Side-chain replacements in a nanobody against a phage coil containing protein

The target was a coil containing protein from unclassified Caudoviricetes, possibly a single domain of it: MAETYKPTSAMASAARRAKKMRDSQPPSNQGMTATGLARMNQLINREPLSLSVVKRMYSFFSRHEVDKKSSSWKKGNSKGEQGWLGWGGDAGYSWSRAIVNRENRAKN

The starting binder was this nanobody, numbered sequentially like the target rather than by an antibody scheme: QVQLQESGGGLVQPGGSLRLSCAASGSISSIQLMGWYRQPPGKQREWVATIVIIDFIEYADSVKGRFAISRDNAKNTVYLQMNDLKPEDTAVYYCNAKTESGSSWGQGTQVTVSS

Co-folded model of the target and the binder:
Amino acid sequence: MAETYKPTSAMASAARRAKKMRDSQPPSNQGMTATGLARMNQLINREPLSLSVVKRMYSFFSRHEVDKKSSSWKKGNSKGEQGWLGWGGDAGYSWSRAIVNRENRAKN
Amino acid sequence: QVQLQESGGGLVQPGGSLRLSCAASGSISSIQLMGWYRQPPGKQREWVATIVIIDFIEYADSVKGRFAISRDNAKNTVYLQMNDLKPEDTAVYYCNAKTESGSSWGQGTQVTVSS
């Protein structure tokens, strides 16, 4: 049986914030792809996630971490912020990193 | 502390190929994820490819089917094989490694695609 990982309440809260933020924006400033929206809904519902999804989350946070330092990010309601929160925010990053680190050590 | 050194950049004609290397040294056992980024002239740095060490690989849409990331564990080196190169692939390419304590960047290697 493949192990699954249940998102935390903090991650669900971040995803709900992302939904509110995105819904408040005109279509031209609504972020997230279809995959991102599906992830957000999974997190809102705290659906158990596969290790493959957790790895994808870690990859997402790692590549988008650079964007957090930009001035456009800090102006609020950006597509970048919507995506970051939609995937679980800082809580999601810490959670996915910890799981990947633990699984890597278990294989070694 | 992880140190990264890129190599393999150069001048190539459209349709050509290059293989970039990123050699890691130092606290390499702490590396959990490595990625390639590129900065085209006059543009912001953009993501190209990621490898999560426990067998997960992801690419930017613009390079899927043309670029391949791989790892040689014996050499502590990550590669980016770039095929069917186009002028829009012209950029400085950077390697990045993520650990629990932060990230490390290489110095960058120039790739120029022009006739």
């Amino acid at each position: 049986m493949a192990e699954t990982y249940k998102p935390t309440s903090a991650m669900a809260s971040a995803a709900r914030r992302a939904k509110k933020m995105r819904d408040s924006q005109p279509p031209s400033n609504q972020g997230m792809t279809a995959t991102g929206l599906a992830r957000m809904n999974q997190l809102i519902n705290r659906e158990p996630l596969s290790l493959s999804v957790v790895k994808r989350m870690y990859s997402f946070f790692s590549r988008h971490e650079v964007d957090k330092k930009s001035s456009s990010w800090k102006k609020g309601n950006s597509k970048g912020e919507q995506g970051w929160l939609g995937w679980g925010g800082d809580a999601g990053y810490s959670w996915s990193r910890a799981i990947v680190n633990r699984e890597n050590r278990a294989k070694n | 502390q992880v140190q990264l050194q890129e190599s393999g950049g150069g001048l190539v004609q459209p349709g050509g190929s290059l293989r970039l290397s990123c050699a890691a040294s130092g606290s390499i056992s702490s590396i959990q994820l490595m990625g390639w980024y590129r900065q085209p002239p006059g543009k912001q740095r953009e993501w190209v490819a990621t490898i999560v060490i426990i067998d997960f690989i992801e690419y930017a849409d613009s390079v899927k089917g043309r670029f391949a990331i791989s790892r040689d564990n014996a050499k502590n080196t990550v590669y980016l094989q770039m095929n069917d190169l186009k002028p829009e692939d012209t950029a400085v390419y950077y390697c990045n490694a993520k650990t629990e304590s932060g990230s490390s960047w290489g110095q960058g290697t120039q790739v120029t695609v022009s006739s």

All structures and binding effects described here were computed, and none should be taken as an experimental result.

With F56Q+K98E, the binder was predicted to bind the target far less tightly. In the parent sequence, F56 in CDR2 lay against target K55 and R56, while K98 in CDR3 touched target S62 and formed a salt bridge with target E65. The mutant could not be placed reliably on the target. A glutamate at 98 would face a like charge, and a glutamine at 56 would offer less nonpolar surface to the stems of the basic side chains. Either could have been responsible.

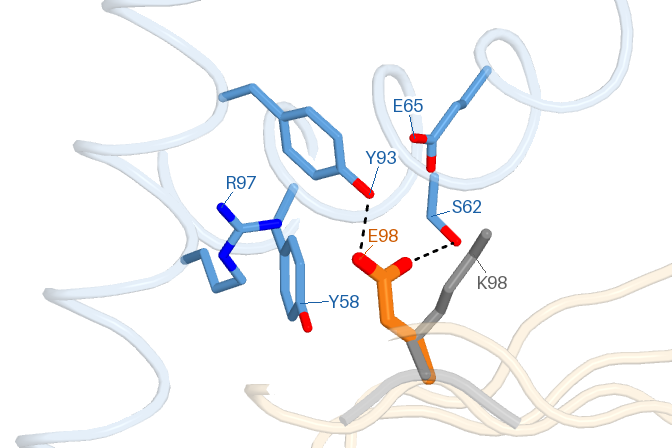
K98E near target S62 and E65, with the old side chain in gray, the new one in orange and target residues in blue. Each close-up shows one of several predicted models, with close polar atoms joined by dashes; some don't hold up in repeat predictions, and the text doesn't count them.

When T50K+I54L+D55N was made in CDR2, the binder was expected to bind much worse. Binder I54 had contacted target K55, V100 and N104, with a backbone hydrogen bond to K55, whereas T50 only grazed target S59 and D55 only grazed target K107. Again no trustworthy pose emerged. Adding a positive charge and removing a negative one may have suited this lysine- and arginine-rich surface poorly, but the replacements could not be judged separately.

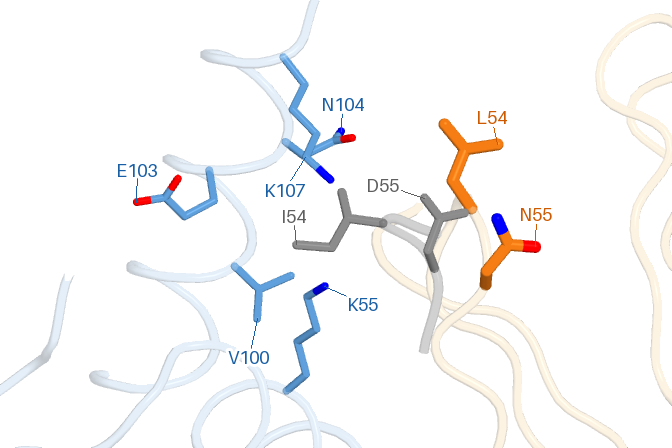
I54L and D55N, laid onto the parent's pose, near target K55, V100, N104 and K107.

The computed effect of I53L+F56L on binding, judged against the parent sequence, was a large improvement. Binder I53 had hardly reached target N104, but L53 settled against both N104 and V100. Binder L56 kept the contacts with target K55 and R56 and added S52. Nearby, binder S29 and I31 gained backbone hydrogen bonds to target N104, and V52 met target K55, while I54 let go of K55 and V100. Leucine branches farther from the backbone than isoleucine, which may have let the loop seat differently. This mutant became the parent sequence.

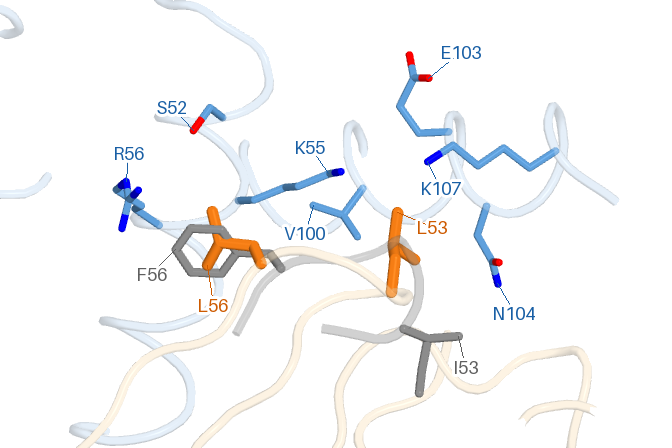
I53L and F56L beside target S52, K55, R56, V100 and N104.

According to the structural model, S30N+L33S in CDR1 greatly decreased binding. Binder S30 had been at the fringe of target N104, while L33 rested on target Y58 and S62. The mutant's position on the target was too uncertain to read contacts from. Losing the leucine was the likelier cause, since serine is too small and polar to cover a tyrosine ring, although N30 may have contributed.

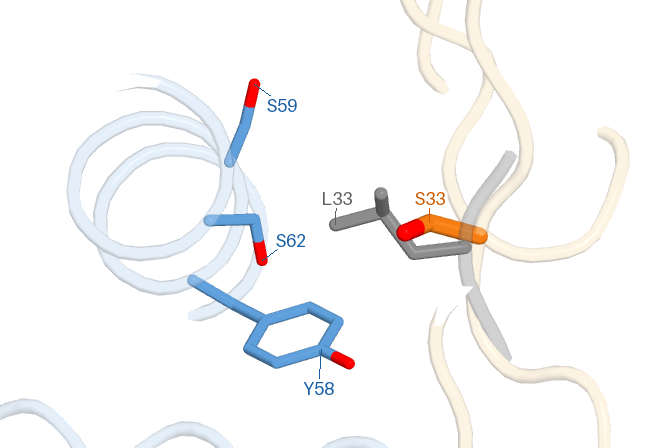
L33S beside target Y58, S59 and S62.

With L53H, the binder appeared in the model to hold the target less tightly. Histidine kept the contact with target N104 but lost V100, as did the neighboring binder V52. The backbone hydrogen bonds from binder S29 and I31 to target N104 also disappeared, though binder E100 gained a hydrogen bond to target N101. A flat, polar ring was probably a poorer partner than leucine for the target's valine.

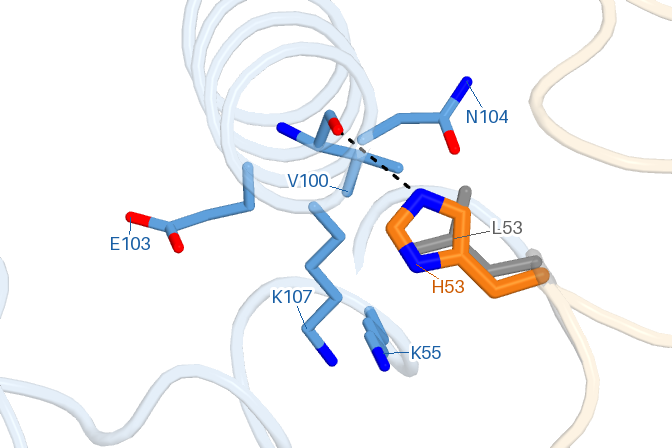
L53H beside target V100, E103 and N104.

When S101D was made in CDR3, the binder was predicted to bind about equally well. Serine and aspartate both just brushed target R97. An acid near an arginine can form a salt bridge, but none appeared here, and the parent sequence was kept.

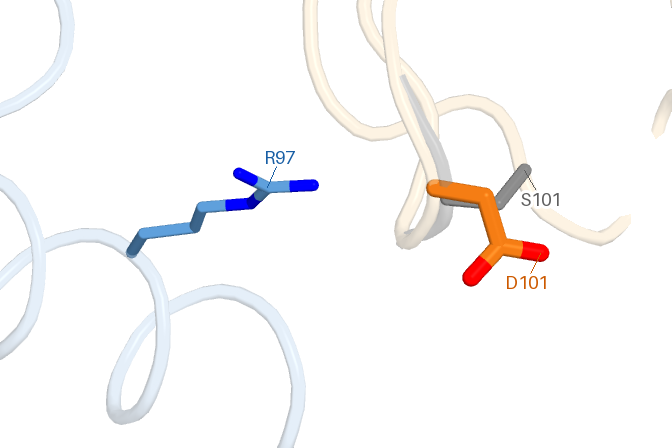
S101D near target R97.

The modelled effect of T50S+V52W was a large reduction in binding. Binder T50, which in this parent sequence leaned on target S59, gave way to a serine that scarcely reached it. W52 retained the valine's contacts with target K55, S59 and V100 and added Y58, and binder K98 gained a hydrogen bond to target Y93. However, binder S29 and I31 lost their backbone hydrogen bonds to target N104, and Q32 no longer lay against target N101. The bulky indole may have pushed CDR1 away, though the shorter side chain at 50 could also have mattered.

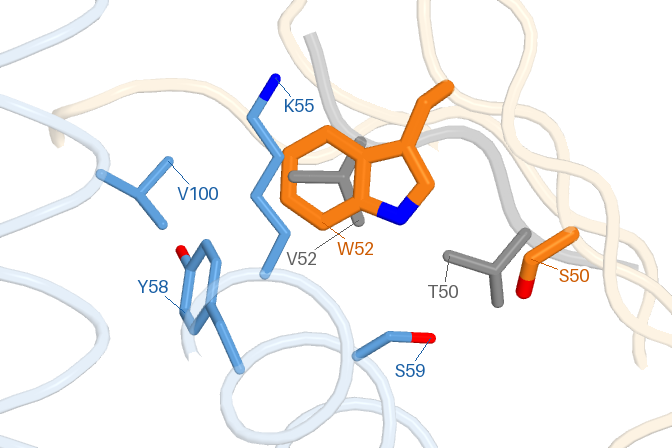
T50S and V52W beside target K55, Y58, S59 and V100.

According to the model, Q32Y in CDR1 decreased binding. Glutamine had touched target Y58 and N101 and hydrogen-bonded to N101. Tyrosine gave up that bond but spread across target Y58, R97, V100, N101 and N104. Binder L53 picked up target K55, and I31 lost its backbone hydrogen bond to target N104. The wider footprint brought no benefit, perhaps because a large, rigid ring fitted this site awkwardly.

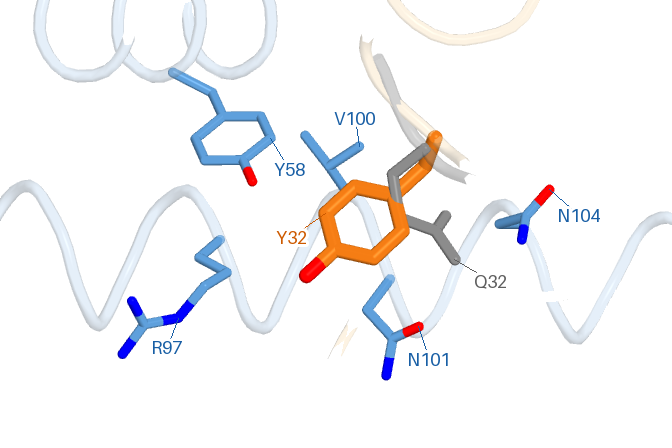
Q32Y among target Y58, R97, V100, N101 and N104.

With I31V+L33V, predicted binding was far weaker. Binder V31 stayed near target N104 without the backbone hydrogen bond that I31 had made. V33 still met target Y58 but fell short of S62, and binder V52 lost target V100. Valine preserved the nonpolar character of both positions, so shape and reach were the likely problems. As with the earlier serine, shortening residue 33 accompanied a large loss, but it was not tested alone.

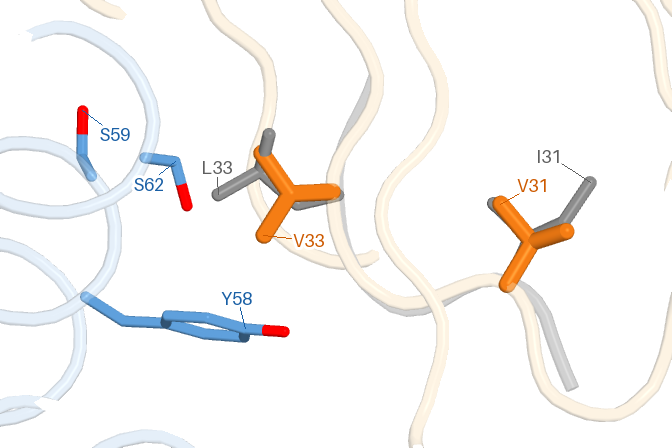
L33V, from the I31V+L33V mutant, beside target Y58, S59 and S62.

When I31Q+G102M was made, the binder was expected to bind about as well as before. Binder Q31 also lacked the backbone hydrogen bond to target N104, and M102 in CDR3, like the glycine, made only glancing contact with target R97. That hydrogen bond therefore seemed dispensable, which pointed toward position 33 as the trouble in the previous mutant. The parent sequence stayed unchanged.

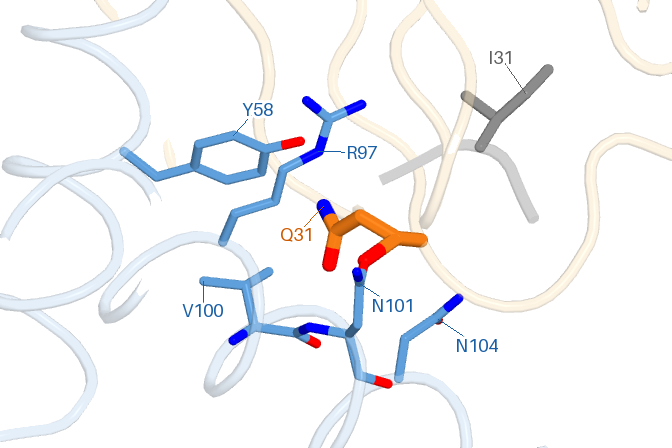
I31Q, with the parent laid onto the mutant's pose, near target N101 and N104.

The computed effect of L33Q+E100Q was a reduction in binding. Binder Q33 remained against target Y58 and hydrogen-bonded to S62. In CDR3, E100 had touched target N101 and formed a salt bridge with target R105, whereas Q100 only skimmed R97 and N101. Binder K98 ended up close to the like-charged target R97, V52 lost target V100, and L53 gained target K55. The new hydrogen bond apparently did not make up for the nonpolar surface lost at 33, the charge lost at 100, or both.

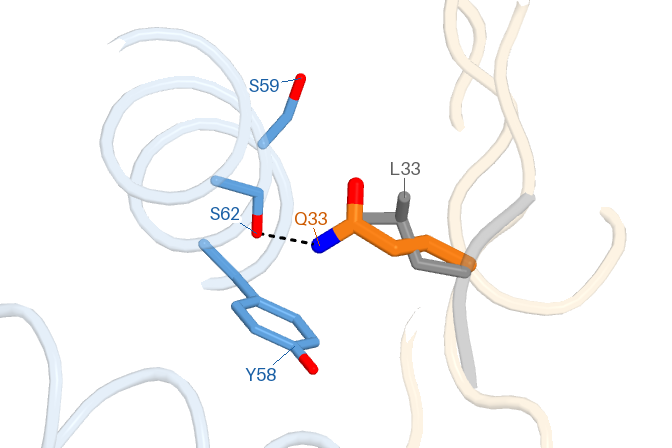
L33Q beside target Y58, S59 and S62.

According to the structural model, Q32L increased binding. Leucine gave up the glutamine's hydrogen bond to target N101 but kept contact with Y58 and N101 and extended to V100 and N104. Binder L53 reached target E103 and E100 hydrogen-bonded to target N101, while I31 lost its backbone hydrogen bond to target N104. Tyrosine had covered much the same patch and lost the same bonds, so the difference plausibly lay in leucine being smaller and wholly nonpolar. Q32L was carried into the parent sequence.

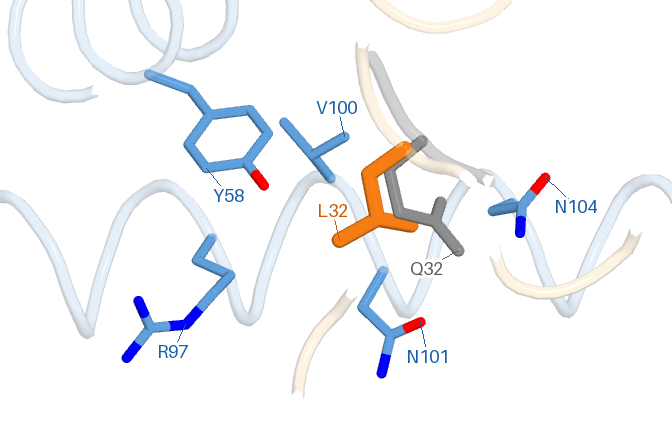
Q32L among target Y58, R97, V100, N101 and N104.

With E100F, the binder appeared in the model to bind about as tightly. The glutamate's hydrogen bond to target N101 and salt bridge with R105 were traded for a phenyl ring lying along target R97, A98 and N101, and binder L53 slipped off target E103. Nonpolar contact may have compensated for the polar interactions, so an acid did not seem essential here. The parent sequence retained E100.

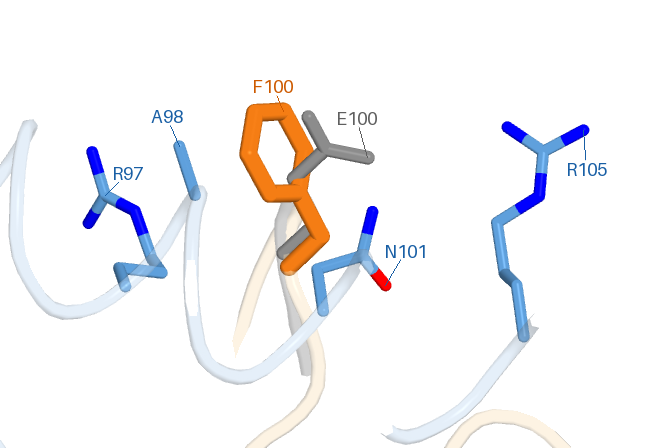
E100F beside target R97, A98, N101 and R105.

When S29K+I54E+G102S was made, the binder was predicted to bind better. Binder K29 kept the serine's backbone hydrogen bond to target N104 and added one to N108. I54 had by then no stable contact with the target, but E54 lay against target K107 and formed a salt bridge with it. Residue 102 had no lasting contact before or after, and binder E100 lost its salt bridge with target R105. Turning an idle hydrophobic residue into a partner for a lysine was a plausible source of the gain, though it was not isolated. All three replacements entered the parent sequence.

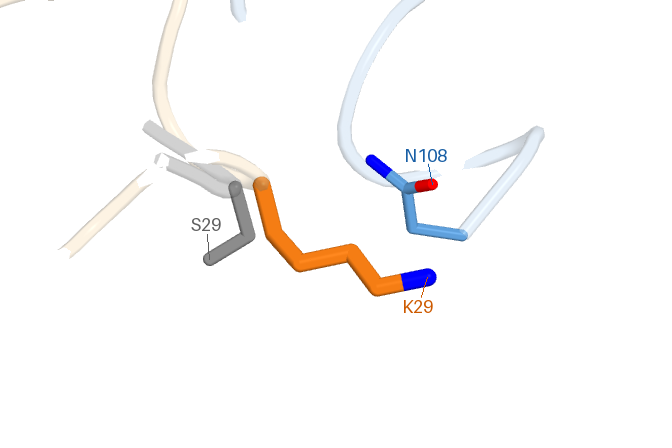
S29K beside target N108.

The modelled effect of V52W, this time alone, was a large reduction in binding. Tryptophan kept the valine's contacts with target K55 and V100, added Y58 and hydrogen-bonded to S59. Binder E54 gained a salt bridge with target K55, K98 met target Y58, and E100 made a backbone hydrogen bond to target R97. Yet binder K29 lost its backbone hydrogen bonds to target N104 and N108, and L32 came off target Y58. Both tryptophan mutants thus loosened CDR1, suggesting that position 52 had too little room for so large a ring.

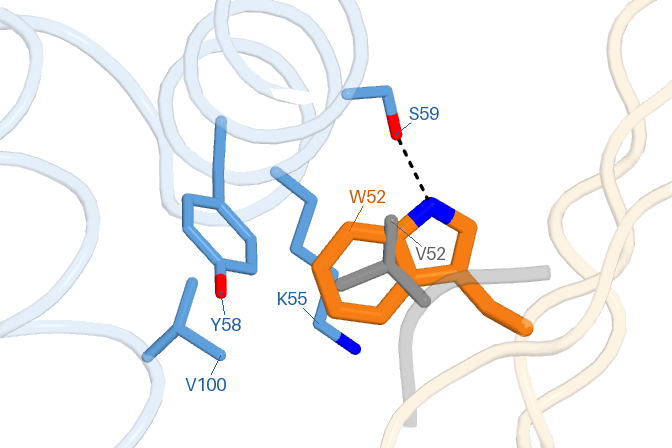
V52W beside target K55, Y58, S59 and V100.

According to the model, S30Q left binding essentially unaffected. The longer glutamine, like the serine, stayed at the margin of target N104, and it was not carried forward. This tolerance supported the view that L33S had caused the loss in the S30N+L33S mutant, although asparagine itself was never tried alone.

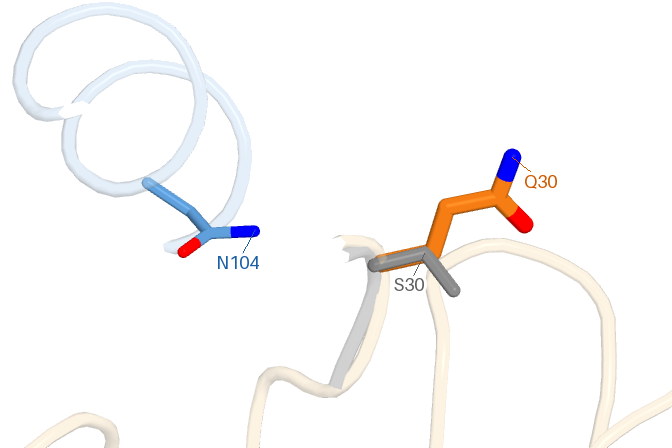
S30Q near target N104.

With K29S+L56F, predicted binding was about the same. Binder S29 kept the backbone hydrogen bond to target N104 and lost the one to N108, while F56 rested on target K55 and R56 just as leucine had. Both replacements restored starting residues. Unless their effects cancelled, this suggested that the earlier gains owed more to I53L and I54E than to F56L and S29K. The parent sequence was retained.

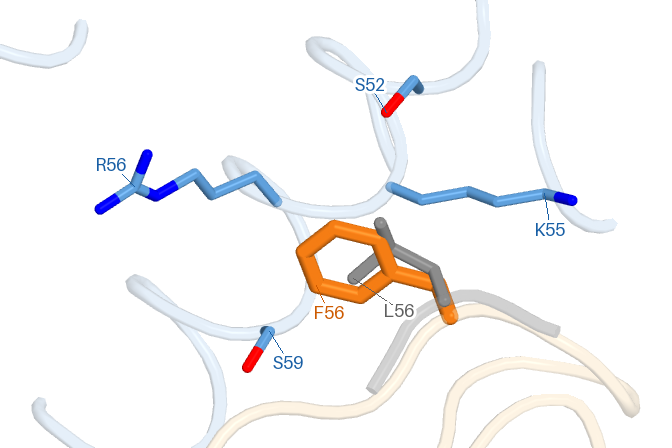
L56F beside target S52, K55, R56 and S59.

The best design carried S29K+Q32L+I53L+I54E+F56L+G102S. It was predicted to bind far better than the starting nanobody, with a confidently modelled interface.

Its sequence was: QVQLQESGGGLVQPGGSLRLSCAASGSIKSILLMGWYRQPPGKQREWVATIVLEDLIEYADSVKGRFAISRDNAKNTVYLQMNDLKPEDTAVYYCNAKTESSSSWGQGTQVTVSS

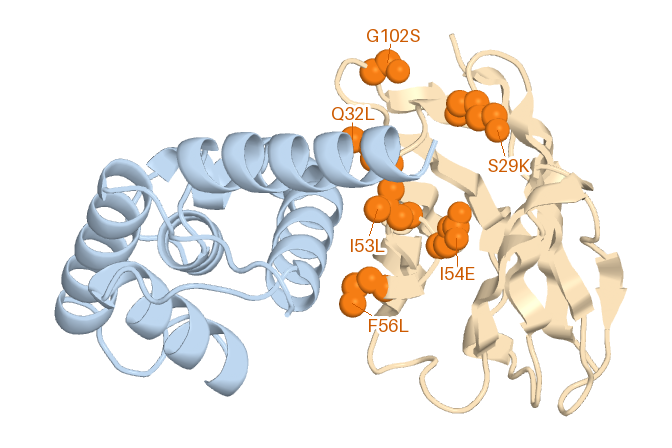
The final complex, with the target in pale blue, the binder in pale orange and side chains that differ from the start as orange spheres.

The predictions favored medium-sized aliphatic side chains at the center of this helical site. Binder L32 and L53 converged on target V100 and N104, L33 covered target Y58 and S62, and a compact V52 fitted against target K55, S59 and V100. Either leucine or phenylalanine at 56 seemed to serve against target K55 and R56, and framework W47 lay against target R63.

Around that center, the favored design matched the target's charges. Binder E54 paired with target K107, D55 with target K55, E58 with target R56 and R63, and K98 with target E65, although none of these pairs was tested alone. The backbone at binder position 29 hydrogen-bonded to target N104 with either serine or lysine, and positions 30, 31, 100, 101 and 102 tolerated at least some replacements.

The predictions argued against tryptophan at 52, tyrosine at 32 and histidine at 53. With less certainty, because other replacements came along, they also argued against shorter or polar residues at 33, reversing the charge at 98, and making CDR2 more positive. Side chains that fitted without disturbing the neighboring loop were favored over those that simply touched more of the target.